Engineer: The surface this nanobody covers is a patch of strands, loops and a little helix on the PB1 domain of rice auxin response factor 8.

The target sequence is: PGQCKVFIESDTVGRNLDLSSLASFEQLYGRLSEMFCIDSAELRSRVLYRGATGEVRHAGDEPFSEFIKLARRLTILTDAG

The starting binder is: EVQLVESGGGLVQPGRSLTLSCAASGFTVSTYLMTWYRQAPGKQRELVAFIYKKFIEYADSVKGRFTISRDNAKNSIYLQMNSLRPEDTALYYCAALSMSRRRDSPSTRYWGQGTQVTVSS

The two are predicted to dock like this:
Amino acid sequence: PGQCKVFIESDTVGRNLDLSSLASFEQLYGRLSEMFCIDSAELRSRVLYRGATGEVRHAGDEPFSEFIKLARRLTILTDAG
Amino acid sequence: EVQLVESGGGLVQPGRSLTLSCAASGFTVSTYLMTWYRQAPGKQRELVAFIYKKFIEYADSVKGRFTISRDNAKNSIYLQMNSLRPEDTALYYCAALSMSRRRDSPSTRYWGQGTQVTVSS
């Protein structure tokens, strides 16, 4: 409950994130910015997540309270390519 | 002006195939996050597939049956849909999201009008 794995798209090793400590997408982006040294403004459109049933969603398309119930795995898209 | 125009939808029998197209103007598809979404009546819009540079992902419900692709010369993306099922019935749209870090062009998501896919016998 509240535990989530976060991946950079090019990595196979994730980092743990406890979503229950966050109250908003802005706090989420700030936390991810600290974890991965990415500007939080760059993160707004680059976070995808999967829920327990495998559905893929874009973070921010739903209220944060629903996001924290659904998300199990986050993927951050980068400009690496 | 940014525009996205979907085409290729239709009525097909289960087990058949369709190819959807999304032609873009006003931007270059190779630099954007390009996504196919679908929405069935009474359901939430769901992501079907996306392509961004070398990264491609699919919803679990379509993996192995659908293929997203990009043709930079035609500034278009496609969704090849094989082995269609009645539960694939939905309005399908493409969407484009700028991944540019230009400070004078904040990230914006653009949507097409959608193309209807109906799978029924």
């Amino acid at each position: 409950p509240g535990q989530c794995k976060v991946f950079i798209e090019s990595d196979t090793v994730g980092r743990n994130l406890d979503l229950s400590s966050l109250a908003s997408f802005e706090q989420l982006y700030g936390r991810l910015s600290e974890m991965f040294c990415i500007d939080s403004a760059e993160l707004r459109s680059r976070v995808l997540y999967r829920g327990a049933t495998g559905e893929v969603r874009h973070a921010g398309d739903e209220p944060f309270s629903e996001f924290i119930k659904l998300a199990r795995r986050l993927t951050i898209l980068t400009d690496a390519g | 002006e940014v525009q996205l125009v979907e085409s290729g939808g239709g009525l097909v029998q289960p087990g058949r195939s369709l190819t959807l197209s999304c032609a873009a103007s006003g931007f270059t598809v190779s630099t954007y996050l390009m996504t196919w979404y679908r929405q069935a009546p009474g359901k939430q819009r769901e992501l079907v597939a996306f392509i961004y540079k070398k990264f491609i992902e699919y919803a679990d419900s379509v993996k192995g049956r659908f293929t997203i692709s990009r043709d930079n010369a035609k500034n278009s993306i496609y969704l090849q849909m094989n082995s269609l099922r009645p539960e694939d019935t939905a309005l399908y749209y493409c969407a484009a999201l700028s991944m540019s870090r230009r400070r004078d062009s904040p990230s914006t998501r653009y949507w097409g009008q959608g193309t209807q896919v109906t799978v029924s016998s």

How do they meet?

Analyst: All structures and outcomes here are computed predictions, with no measurement behind them. Numbering runs sequentially along each chain, without an antibody scheme. Binder L33, L47, F50 and Y52 cover a hydrophobic patch made of target L48, V56 and L77. Salt bridges join binder E57 and D60 to target R50, binder R101 to target E42 and D79, and binder R109 to target D61.

Engineer: Call the best design so far the reference. What does the binder substitution Y58T do in CDR2?

Analyst: It is expected to hurt. Binder Y58 makes a backbone hydrogen bond to target R50, and with threonine the binder cannot be placed reliably. A beta-branched side chain may disturb the backbone, but the contact alone doesn't explain the result.

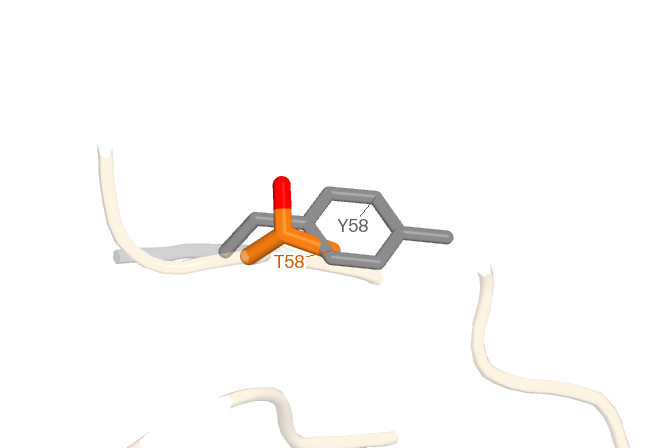
Y58T is overlaid on the reference pose, old side chain gray and new orange, with no target residue (blue in the close-ups) near enough to draw. Dashes in these pictures mark polar contacts in a single prediction; some don't hold up in repeat predictions, and the text doesn't count them.

Engineer: And R101Y, in CDR3?

Analyst: The step is predicted to be deleterious. Tyrosine has no charge to sustain the salt bridges with target E42 and D79, which may be why the pose becomes uncertain.

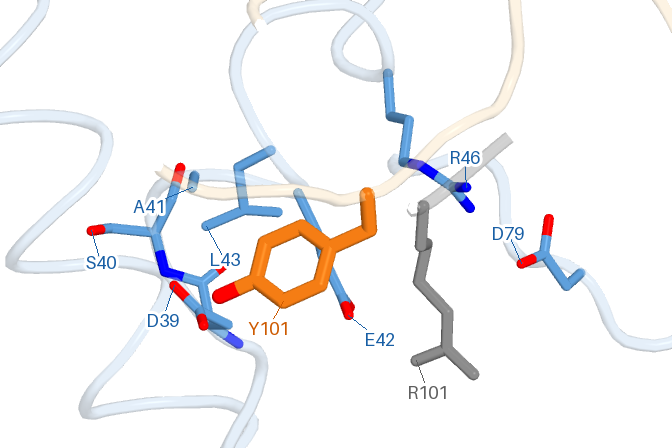
R101Y is overlaid beside target E42, R46 and D79.

Engineer: What about R101H?

Analyst: It is also inferior by the score, with no dependable pose. Histidine is shorter than arginine and mostly neutral, so both replacements suggest that those two target acids favor a long, positive side chain.

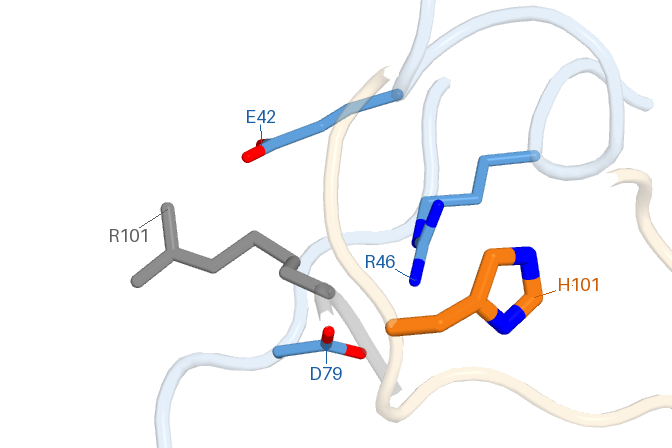
R101H appears with target E42, R46 and D79.

Engineer: Suppose Y52M and E57K in CDR2 come with M99W in CDR3.

Analyst: The modelled interface deteriorates, and the binder's placement is unresolved. Methionine lacks the hydroxyl of binder Y52, which hydrogen-bonds to target D79 and rests on target L77. Lysine reverses the charge facing target R50, and tryptophan adds bulk where binder M99 meets target R46. Any of them could be responsible.

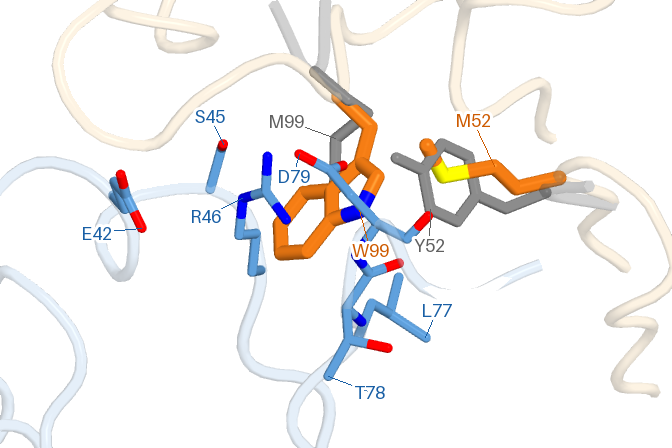
M99W and Y52M are overlaid near target R46, L77 and D79.

Engineer: How do K54R and F55Y in CDR2 fare with S107I in CDR3?

Analyst: They are expected to hurt. In the reference, binder K54 lies against target G81 and binder F55 against target E9, while binder S107 grazes target S45. The variant has no trustworthy pose, and these contacts offer no clear cause.

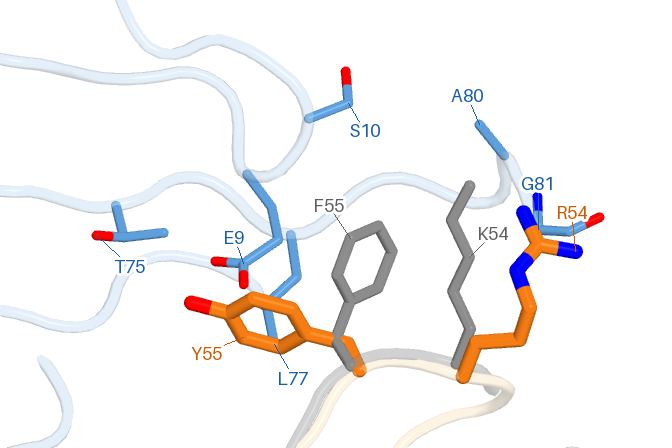
F55Y and K54R are overlaid near target E9, T75, L77 and G81.

Engineer: What about K53R and K54R in CDR2, with S98N in CDR3?

Analyst: The modelled interface improves, and all three enter the reference. Binder R53 keeps the lysine's packing against target D79 and adds a salt bridge to it. Binder R54 only brushes target G81, and binder N98 loses the serine's faint contact with target S45. Binder D60 also gains a hydrogen bond with target G54, backbone to backbone. The new polar contacts plausibly help, but no single substitution can take the credit.

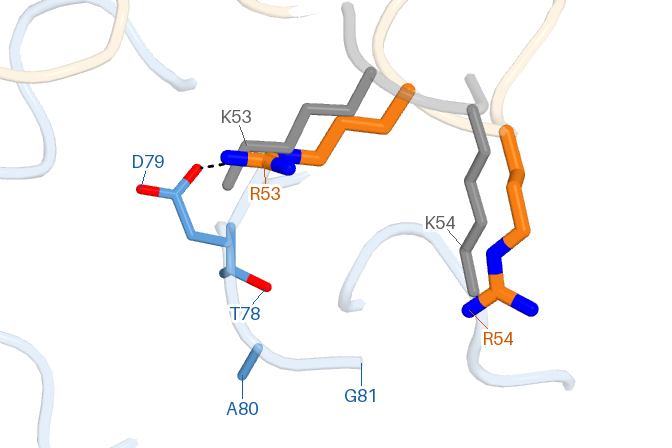
K53R and K54R appear with target D79 and G81.

Engineer: And A59T in CDR2, with M99Y and D104L in CDR3?

Analyst: That step is far inferior by the score and leaves the pose undetermined. Binder M99 has the most to lose, since it now packs against target R46 and L77 and makes a backbone hydrogen bond to the former. Binder A59 only skims target R50, G54 and V56, and binder D104 has no consistent partner.

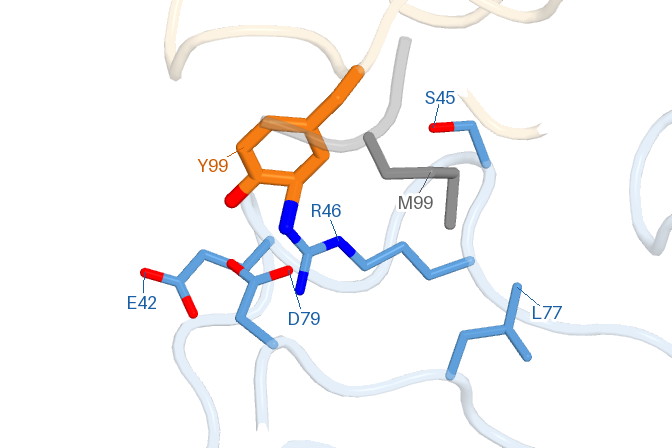
M99Y appears with target S45, R46 and L77.

Engineer: What happens with Y52R, plus R103S and R109M in CDR3?

Analyst: They are predicted to be strongly deleterious, and no reliable pose emerges. The tyrosine contacting target L77 and D79 is gone, as is the arginine that bonds to target H58 and D61. Those losses probably outweigh that of binder R103, which hardly reaches target A41.

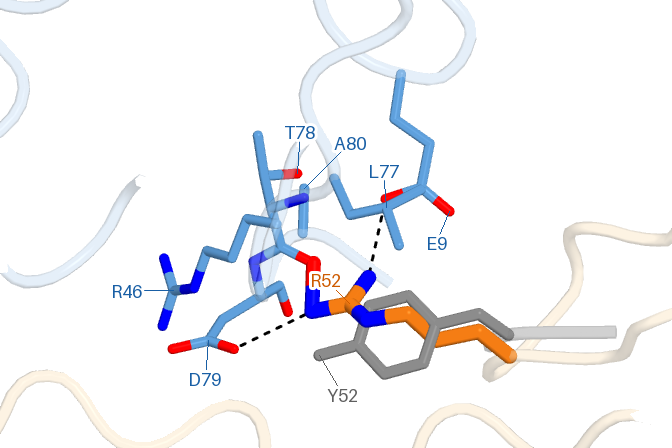
Y52R appears with target R46, L77 and D79.

Engineer: How does R109Q do alone?

Analyst: It is expected to hurt. The salt bridge to target D61 and hydrogen bond to target H58 give way to a glancing contact with target V56. The binder shifts: its L33 moves from target L77 to target L48 and V56, its Y37 meets target E55, and its Y52 and Y58 lose their hydrogen bonds. The arginine seems to hold the whole orientation.

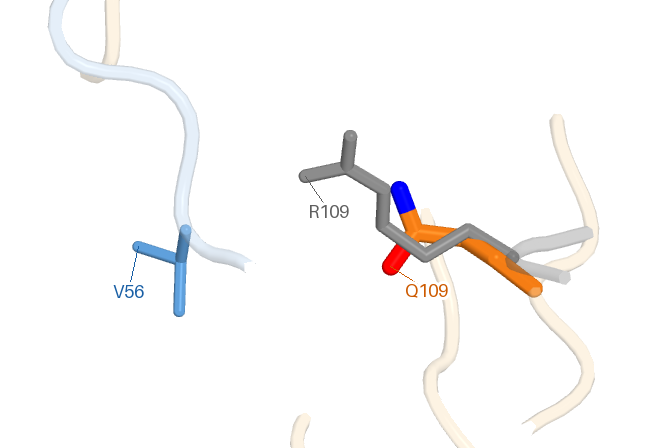
R109Q appears near target V56, with the old binder overlaid on the new pose.

Engineer: What of Y52N, R54I and F55W, all in CDR2?

Analyst: The modelled interface deteriorates sharply, with no settled placement. Asparagine may be too short to reach target L77 and D79 as tyrosine does, and tryptophan may crowd the spot binder F55 fills against target E9, T75 and L77. Binder R54 has only its slight contact with target G81 to lose. The effects cannot be separated.

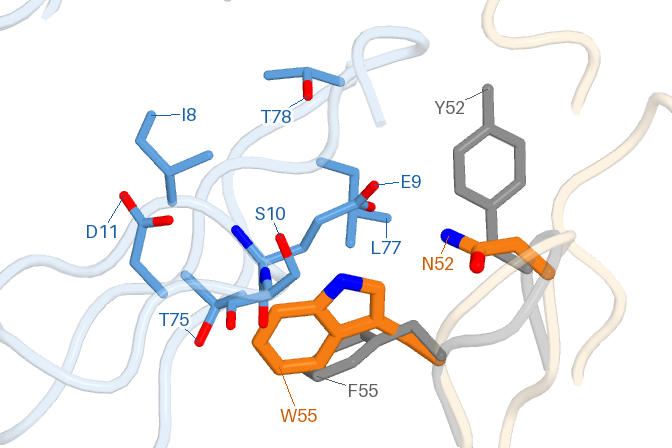
F55W and Y52N are overlaid near target E9, T75 and L77.

Engineer: And R53K and R54K, together with R103P?

Analyst: The combination is inferior by the score. Binder K53 still forms a salt bridge with target D79 but no longer packs against it, and binder K54 grazes target A80 and G81. The proline has no lasting target contact. The pose moves, and binder M99 leaves target L77. Either the lysines or a proline-constrained CDR3 could be the cause.

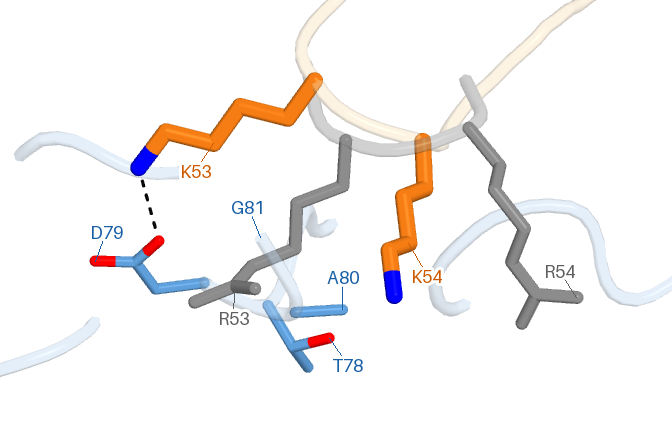
R53K and R54K appear with target D79, A80 and G81.

Engineer: Take R54Y and A59K, with R102I in CDR3.

Analyst: They are expected to hurt badly, and the pose is uncertain. Binder R54 and A59 touch the target only lightly and binder R102 has no regular contact, so lost contacts explain little. One possibility is that the new lysine sits unfavorably close to target R50.

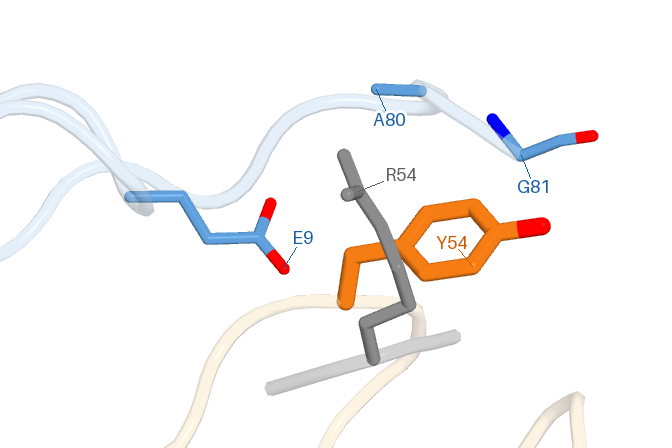
R54Y appears with target E9, A80 and G81.

Engineer: What does M99Y do by itself?

Analyst: It is predicted to be strongly deleterious, enough alone to leave the binder without a credible pose. Flexible methionine fits against target R46 and L77, where a rigid ring probably cannot. That agrees with the earlier combinations carrying tyrosine or tryptophan here.

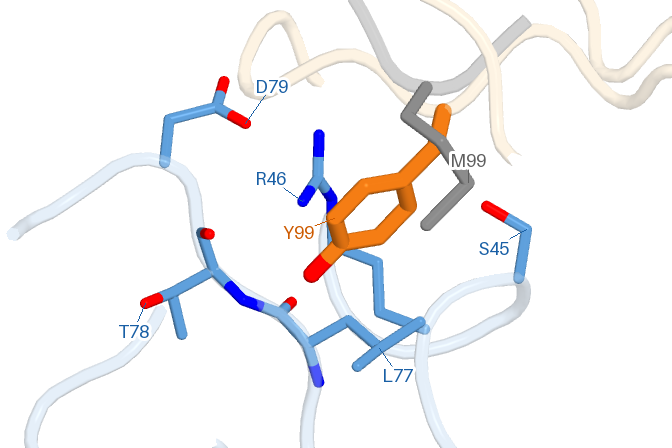
M99Y is overlaid beside target R46 and L77.

Engineer: And S107N?

Analyst: This step is predicted to be beneficial and is carried forward. The serine has no steady partner in the reference, whereas asparagine hydrogen-bonds to target R44 and packs against target R44 and S45. Its slightly longer, polar side chain appears to close a gap.

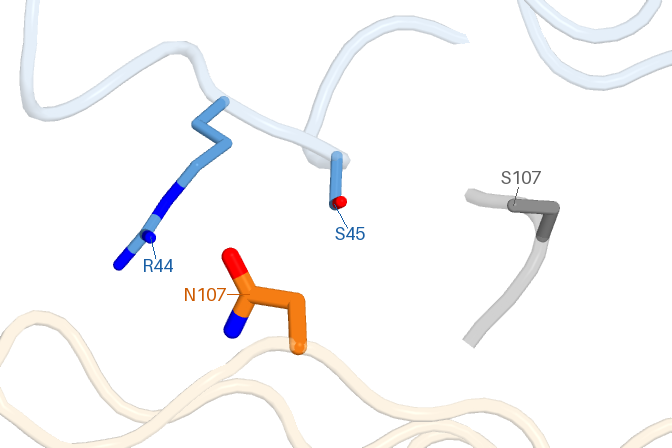
S107N appears with target R44 and S45, with the old binder overlaid on the new pose.

Engineer: What about L33S, in CDR1?

Analyst: It is superior by the score and becomes the reference. Leucine rests on target H58 and L77, while serine makes no stable contact. Binder F50 now reaches target H58 and binder E57 packs against target V56, although binder Y52 leaves target L77. Removing bulk may let the neighbors settle more favorably.

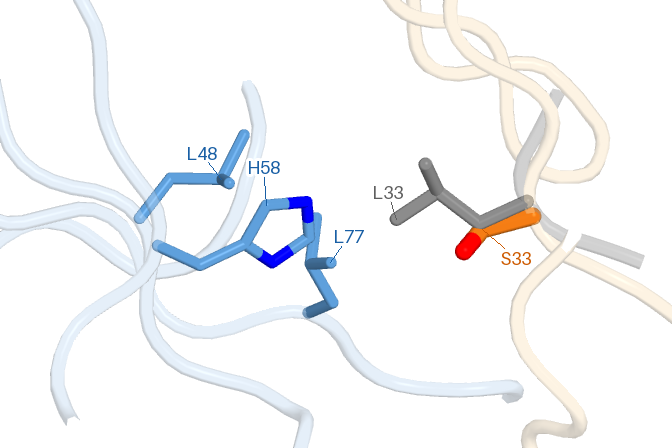
L33S appears with target L48, H58 and L77.

Engineer: How does R109N compare?

Analyst: The modelled interface deteriorates greatly. Asparagine hydrogen-bonds to the backbone of target V56, but the salt bridge to target D61 is lost. The binder moves, and its Y52 regains target L77 while losing a hydrogen bond to target R46. As with glutamine, a neutral amide seems unable to replace the charge.

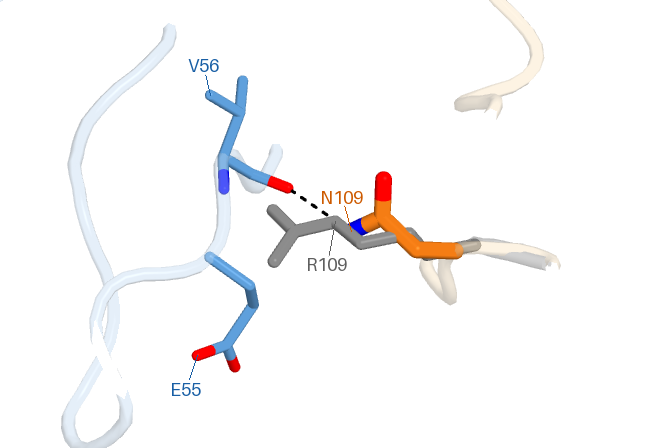
R109N appears with target E55 and V56, with the old binder overlaid on the new pose.

Engineer: And F50N and E57R in CDR2, with R109L?

Analyst: They are far inferior by the score, with no convincing pose. The binder loses the ring covering target L48, H58 and L77, brings a like charge to target R50, and gives up its salt bridge to target D61. Each is a plausible cost.

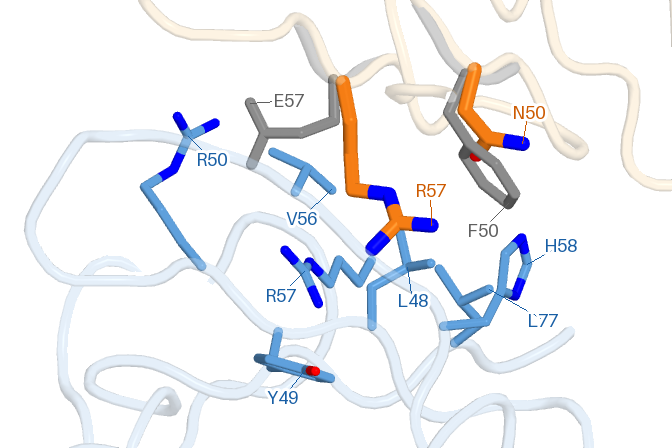
E57R and F50N are overlaid near target L48, R50, H58 and L77.

Engineer: What about T35M in CDR1, with S100W and N107W in CDR3?

Analyst: The step is expected to hurt a great deal. Binder position 35 skims target H58 either way. Binder W100 packs against and hydrogen-bonds to target D79, whereas serine only grazes target R44, and binder F55 and M99 gain packing too. However, binder W107 keeps only target S45, losing the bond to target R44. Binder R101 stops packing against target E42 and D79, and its like-charged neighbor changes from target R46 to target R44. The added contacts apparently do not repay the disruption.

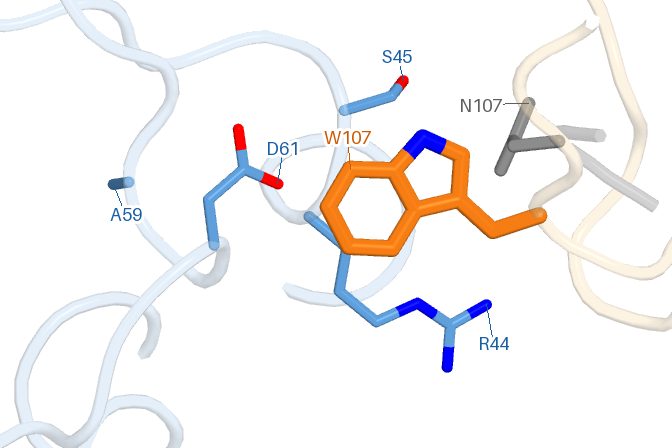
N107W appears with target R44 and S45.

Engineer: Which design comes out best overall?

Analyst: The one carrying L33S, K53R, K54R, S98N and S107N. It is far superior to the start by the score, and its interface is predicted with confidence.

Its sequence is: EVQLVESGGGLVQPGRSLTLSCAASGFTVSTYSMTWYRQAPGKQRELVAFIYRRFIEYADSVKGRFTISRDNAKNSIYLQMNSLRPEDTALYYCAALNMSRRRDSPNTRYWGQGTQVTVSS

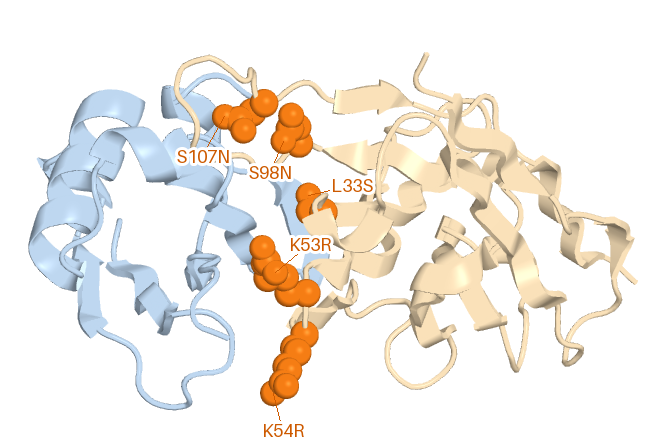
The final complex shows the target in pale blue and the binder in pale orange, with side chains that differ from the start as orange spheres.

Engineer: So what does this target want from a binder?

Analyst: The predictions favor a hydrophobic center with matched charges around it. Binder F50 and F55 supply rings for the surface around target L77, binder L47 covers target V56, and flexible binder M99 fits against target R46 and L77. Acids at binder positions 57 and 60 suit target R50, while arginines at binder positions 101 and 109 suit the target's E42, D79 and D61. Binder Y52 hydrogen-bonds to target R46 and D79, binder R53 packs against that same aspartate, and binder Y58 is best retained. Small serine is favored over leucine at binder position 33, and asparagine at binder position 107 reaches target R44.

The predictions disfavor neutral replacements for binder R101 or R109 and an aromatic ring at binder position 99. They also argue against a positive charge at binder position 57, replacing binder F50, Y52 or F55, and bulk at binder position 107, though that evidence comes only from combined substitutions.